# Notebook: a nanobody against a Fido domain-containing protein

The target was a Fido domain-containing protein from Sordariomycetes, possibly one domain of a longer chain. The binder was a nanobody, numbered sequentially along the chain shown rather than by an antibody scheme.

Target sequence: MNAFSRSMHEFQLLSSISTYSLEHSPLRIMSSAAPCRFLTVAQVKRLHMRHIAKASPTQPAMLESAVNSPVNHEHYGQKDLFVLAGVLAEKIALDHSYQDGNKRTALYAADMFLKMNGHQLQKRTNGESEAEFNEELSDAHVLVATRRWTPEDLGNYYRSIAEALVKNQED

Starting design: EVQLVESGGGLVQPGGSLRLSCAASGGRFRIYPTGWFRQAPGKEREFVAAIDPIRGITAYADSVKGRFTISADNSKNTAYLQMNSLKPEDTAVYYCAKDGISGGVDWGQGTLVTVSS

The starting design met the target with all three CDRs and part of its framework. In CDR1, R28 and R30 faced an acidic stretch of the target, E128, E135, E136 and D139, while I31 and Y32 lay beside them. In CDR2, I54 sat among the target's W149, D153, N156 and Y157, and R55 reached the S15 loop and D153. CDR3 made lighter contact through D99, I101 and V105. Framework residues F37, R45, F47 and W107 covered the target's N-terminal segment around F4, S7, M8 and F11.

Both the structures and the outcomes here were computed, not measured: a model predicted each complex, and its scoring of the interface decided how each mutation was judged. Each design was compared with the parent, meaning the best design so far.

## R28Y

The mutation R28Y, in CDR1, ranked about level with the parent, which was kept. R28 had formed salt bridges with the target's E135 and D139. Y28 gave those up and lay against E136 instead, while I101 gained contact with L143. An aromatic ring can rest against a neighbor but cannot replace a positive charge, so those salt bridges probably contributed little to the predicted affinity.

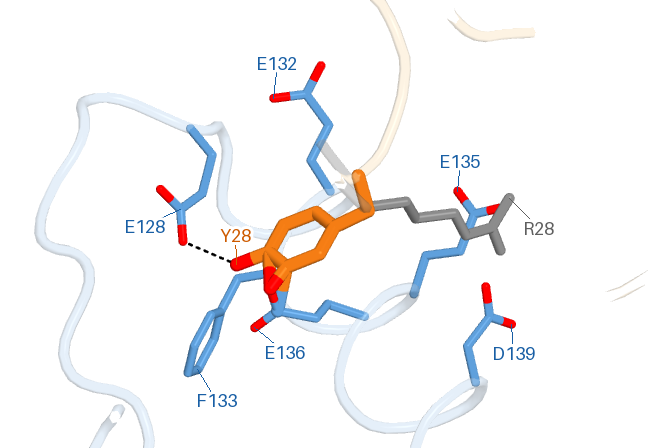
Close-up of R28Y, with the old side chain in gray, the new one in orange and the target's E128, E132, F133, E135, E136 and D139 in blue. In every panel, a dashed line is a polar contact in that particular model; the text counts only contacts that most of the models share.

## R55Y

R55Y, in CDR2, scored far below the parent, and the parent stayed. R55's side chain had hydrogen-bonded to the backbone of the target's S15 and lain against D153. With Y55 the model did not settle on a trustworthy complex, so no new contacts could be read. Tyrosine is large and can hydrogen-bond, but it has no positive charge to set beside D153, which may be what was missed.

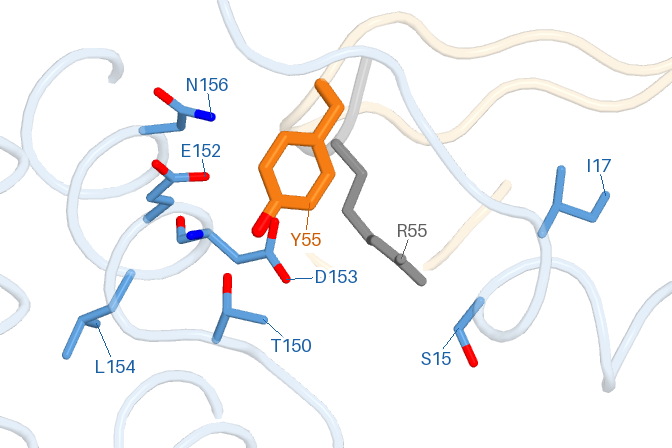
Close-up of R55Y, with the variant laid onto the earlier design's pose and the target's S15, I17, T150, E152, D153, L154 and N156 drawn.

## R55G

R55G removed the same side chain altogether. It was predicted to impair binding severely, and the parent was retained. The bond to the S15 backbone and the contact with D153 both depended on the arginine side chain, and glycine has none to offer. Again the predicted complex was too uncertain to interpret. Loss of arginine's charge and reach would fit this result as well as that of R55Y.

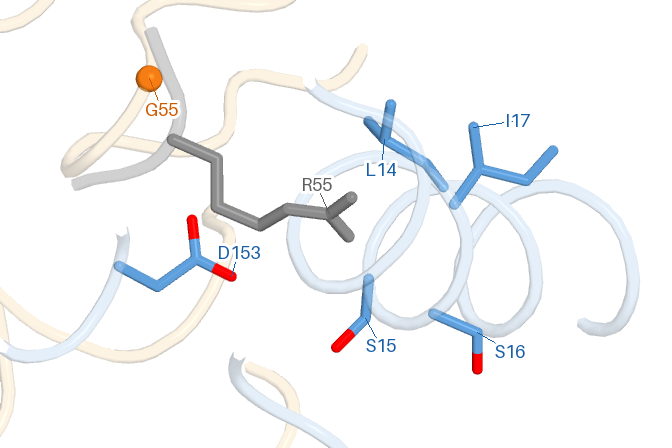
Close-up of R55G, with the target's L14, S15, S16, I17 and D153 drawn.

## T34Y

T34Y, at the end of CDR1, left the predicted ranking essentially unchanged, so the parent was not replaced. T34 had only grazed the target's F11, and Y34 did no more, despite its larger ring. Nearby, F29 came to rest on E128, and the backbones of F29 and R30 gained hydrogen bonds to E136. These additions brought no visible benefit, and the contacts do not show why.

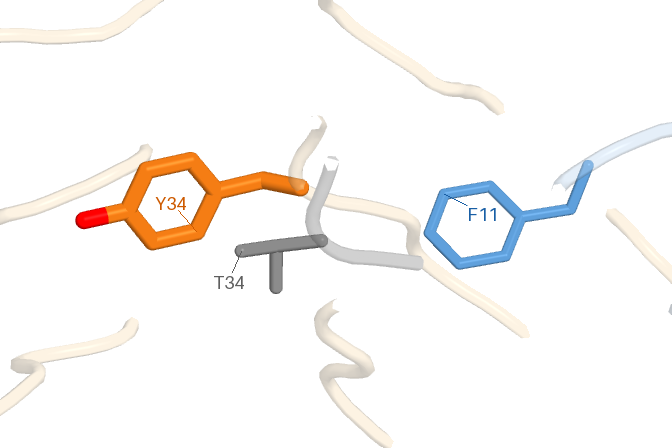
Close-up of T34Y, with the target's F11 drawn.

## T34W, A50M and I54Y

This design combined T34W in CDR1 with A50M and I54Y in CDR2. It ranked worse than the parent, which stayed in place. W34 still only grazed F11, while M50 spread from F11 onto L14 and S15. I54 had rested on W149, D153, N156 and Y157; Y54 kept W149 and Y157, added S160, and hydrogen-bonded to the backbones of N156 and Y157. R30 lost its contact with I161. More contact did not mean a better score, and with three mutations made together, the loss cannot be assigned to one.

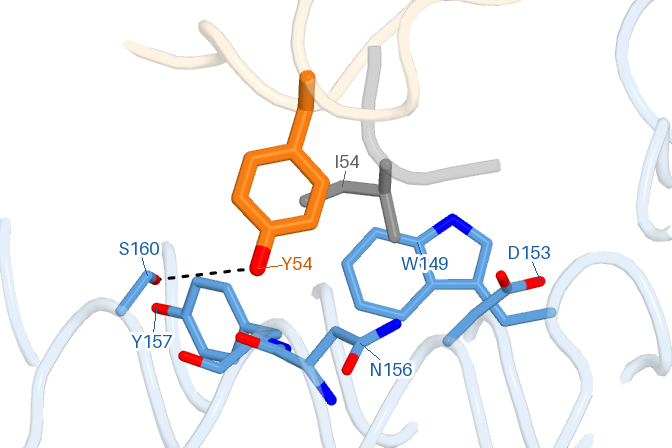
Close-up of I54Y, with the target's W149, D153, N156, Y157 and S160 drawn.

## G100N

G100N, in CDR3, ranked better than the parent and became the new parent. G100 had made no lasting contact with the target; N100 formed a hydrogen bond to R148 through its own backbone, and I101 gained contact with L143. Elsewhere, R30 lost I161, F37 lost M8, and E44 lost its bond to the backbone of A3. Asparagine is less flexible than glycine, which may have helped hold the loop near R148, though its side chain was not seen touching the target.

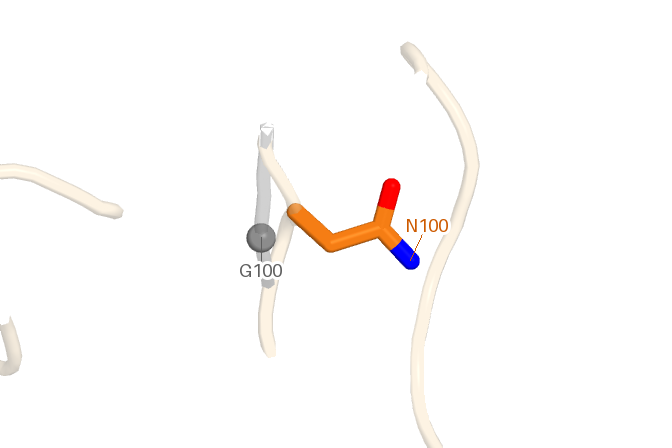
Close-up of G100N, where no target residue is close enough to be drawn.

## R28S

R28S returned to CDR1, now alongside N100. It was predicted to improve binding, and it was carried forward as the parent. R28 had been paired with E135 and D139 and had also touched E136. The small, neutral S28 kept only the contact with E136. The complex resettled slightly, with R30 regaining Y157 and I161 and F37 reaching L13. As with R28Y, losing the salt bridges carried no predicted penalty, but the contacts do not establish why serine brought a gain.

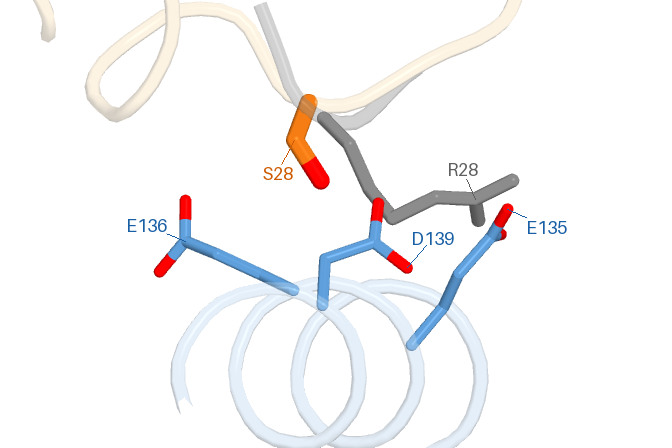
Close-up of R28S, with the target's E135, E136 and D139 drawn.

## I54L, I101M and S102A

This design joined I54L in CDR2 to I101M and S102A in CDR3. Its predicted affinity was far lower, and the parent was kept. L54 still touched W149 and Y157 but lost D153 and the backbone hydrogen bond to N156. M101 reproduced I101's contacts with D139, V142, L143 and R148, and A102, like S102, only brushed R148. R30 also lost Y157 and I161, and P33 lost F11. The weakened contacts around position 54 and R30 may have mattered, but the three mutations were not separated.

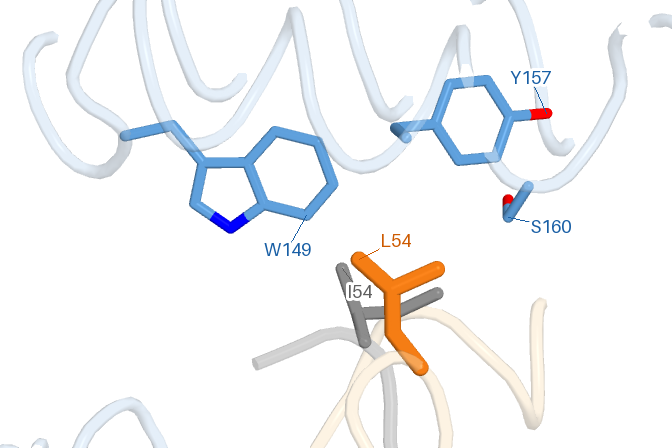
Close-up of I54L, with the old binder laid onto the new pose and the target's W149, Y157 and S160 drawn.

## G103S

G103S, in CDR3, fell far below the parent in the ranking, so the parent stood. The backbone of G103 had hydrogen-bonded to the target's Q12; S103 held no lasting contact. The binder moved, R30 lost a salt bridge with E128, and P33 exchanged F11 for S15. F37 picked up S7 and M8 but dropped L13. Glycine allows backbone shapes that other residues resist, so even a small side chain may have disturbed this turn of the loop.

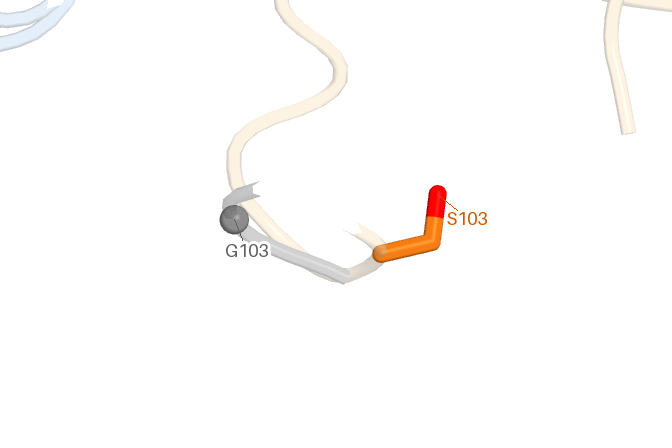
Close-up of G103S, with the old binder laid onto the new pose and no target residue close enough to be drawn.

## P33Y

P33Y, in CDR1, scored below the parent and was not carried forward. P33 had nestled against the target's F11 and L14, whereas Y33 found no lasting partner there. D99 gained a salt bridge with R148 and I31 touched L143, but R30 lost Y157 and I161, and F37 lost L13. Tyrosine's greater bulk may have been hard to fit where the compact proline had sat.

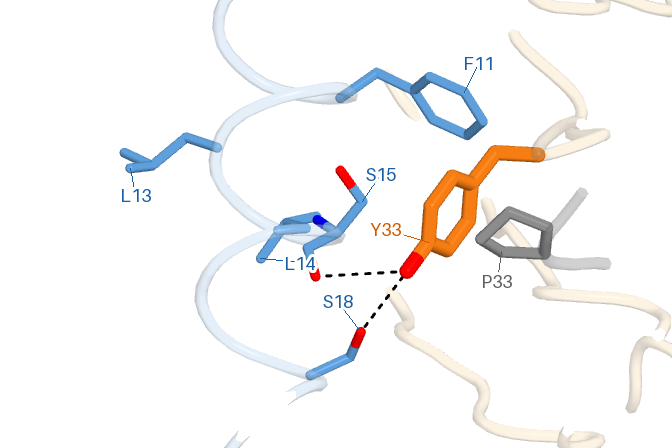
Close-up of P33Y, with the target's F11, L13, L14, S15 and S18 drawn.

## T34A, P53Q and I101L

This design brought together T34A in CDR1, P53Q in CDR2 and I101L in CDR3. It ranked above the parent and took its place. A34 made only a glancing contact, as T34 had, and neither P53 nor Q53 held on to the target. L101 kept all of I101's contacts: D139, V142, L143 and a backbone hydrogen bond to R148. Elsewhere, S28 gained a hydrogen bond to E136, while P33 lost F11, F37 lost L13, and F47 lost I17. The three mutations share the predicted gain, and the contacts do not single one out.

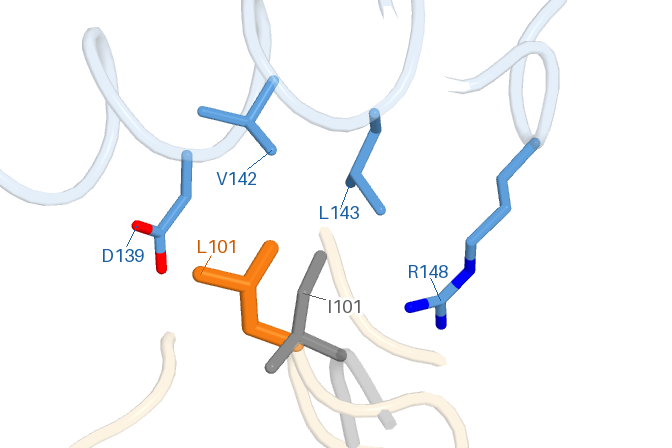
Close-up of I101L, with the old binder laid onto the new pose and the target's D139, V142, L143 and R148 drawn.

## D99T

D99T, in CDR3, made no real difference to the ranking, and the parent remained. D99 had only skimmed F4; T99 lay against F11 and S15. P33 also touched L14, V105 touched M8, and R55 hydrogen-bonded to the backbone of L14. A smaller, uncharged side chain was evidently tolerated here, but the added contacts earned no predicted gain.

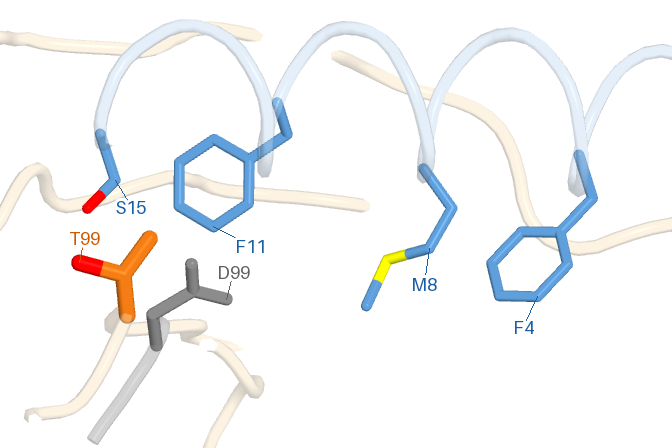
Close-up of D99T, with the target's F4, M8, F11 and S15 drawn.

## T58I

T58I, in CDR2, scored on a par with the parent, which was kept. T58 had just reached F11. I58 instead formed a backbone-to-backbone hydrogen bond with E23, and the binder shifted so that G56 bonded to the backbone of S25, Y60 lay on E23, and D62 hydrogen-bonded to S21. These new polar contacts did not raise the score, for reasons the model leaves unclear.

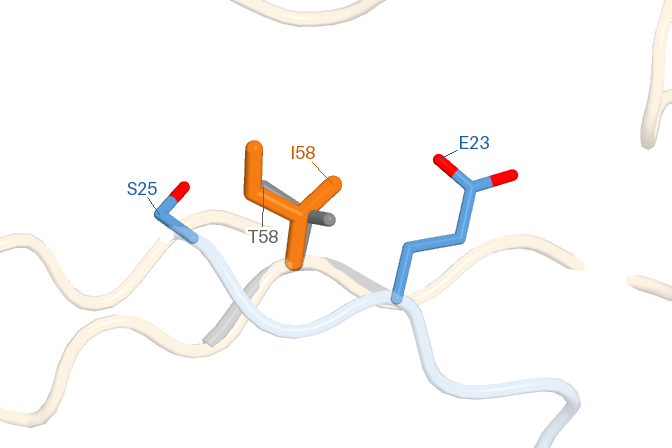
Close-up of T58I, with the old binder laid onto the new pose and the target's E23 and S25 drawn.

## I57L

I57L, also in CDR2, was predicted to bind about as well as the parent, and so did not displace it. I57 had rested on F11 and S18, while L57 moved to H24. F37 regained L13, and F47 touched I17 and Y20. Isoleucine and leucine are similar in size and greasiness, which fits the unchanged ranking.

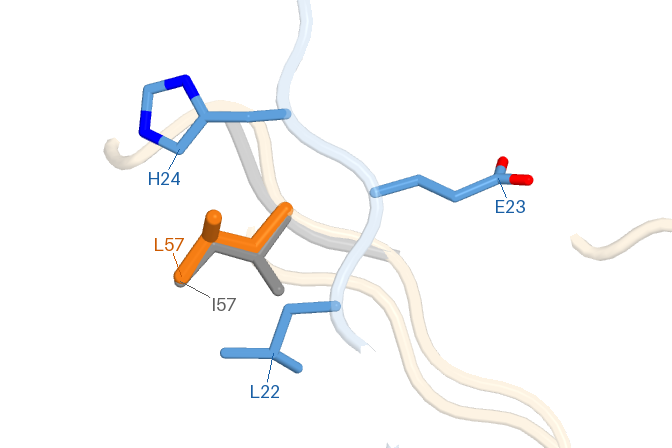
Close-up of I57L, with the old binder laid onto the new pose and the target's L22, E23 and H24 drawn.

## D52G

D52G, in CDR2, ranked far worse, leaving the parent in place. D52 had made no lasting contact with the target, so no lost contact explains the drop, and the variant's own complex was too uncertain to read. Aspartate may instead have helped CDR2 keep its shape, support that a flexible glycine could not give.

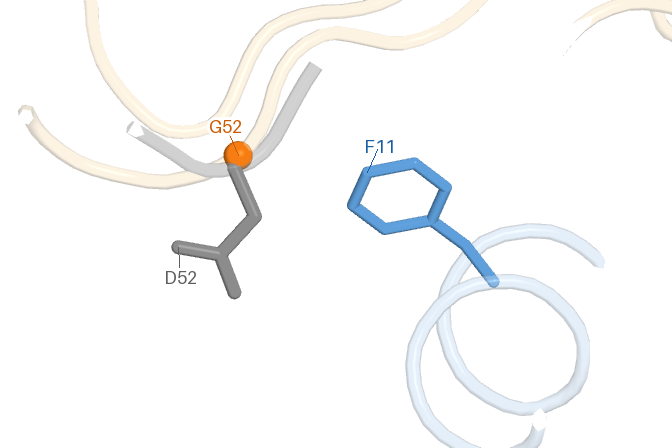
Close-up of D52G, with the variant laid onto the earlier design's pose and the target's F11 drawn.

## The final design

The best design was therefore the parent carrying R28S, T34A, P53Q, G100N and I101L. It ranked far better than the starting design, and its interface was predicted with confidence.

Final design: EVQLVESGGGLVQPGGSLRLSCAASGGSFRIYPAGWFRQAPGKEREFVAAIDQIRGITAYADSVKGRFTISADNSKNTAYLQMNSLKPEDTAVYYCAKDNLSGGVDWGQGTLVTVSS

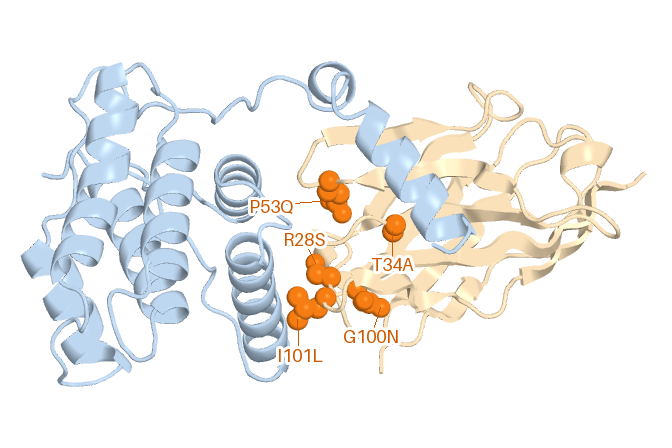
The whole final complex, with the target in pale blue, the binder in pale orange and the side chains that differ from the start shown as orange spheres.

## What this target wants from a binder

The predictions favor a positive charge at position 55. In the final model R55 formed a salt bridge with D153 and bonded to the backbone of R148, and both tyrosine and glycine there ranked far worse. R30 met E136, Y157 and I161 but was never mutated, so its importance is only inferred. Position 28, by contrast, did not need its charge: tyrosine was neutral and serine better, each in its own parent.

Position 54 appears to suit isoleucine, set among W149, D153, N156 and Y157. Tyrosine and leucine both appeared in designs that lost, though always with other mutations. At 101, a greasy side chain facing V142 and L143 looks suitable. Leucine arrived in a winning trio and methionine in a losing one, so neither was tested alone.

In CDR3, asparagine at 100 was favored over glycine, while glycine at 103 is best left alone. Proline at 33 ranked above tyrosine, and aspartate at 52 is worth keeping even though it did not touch the target. Positions 57, 58 and 99 accepted the single changes tried without a predicted gain. So did 34 with tyrosine, while its tryptophan and alanine were tested only in combinations.

The broader caution is that extra contacts often failed to improve the predicted ranking. The predictions favor preserving R55, the shape of the loops and the fit around I54 over simply adding bulk.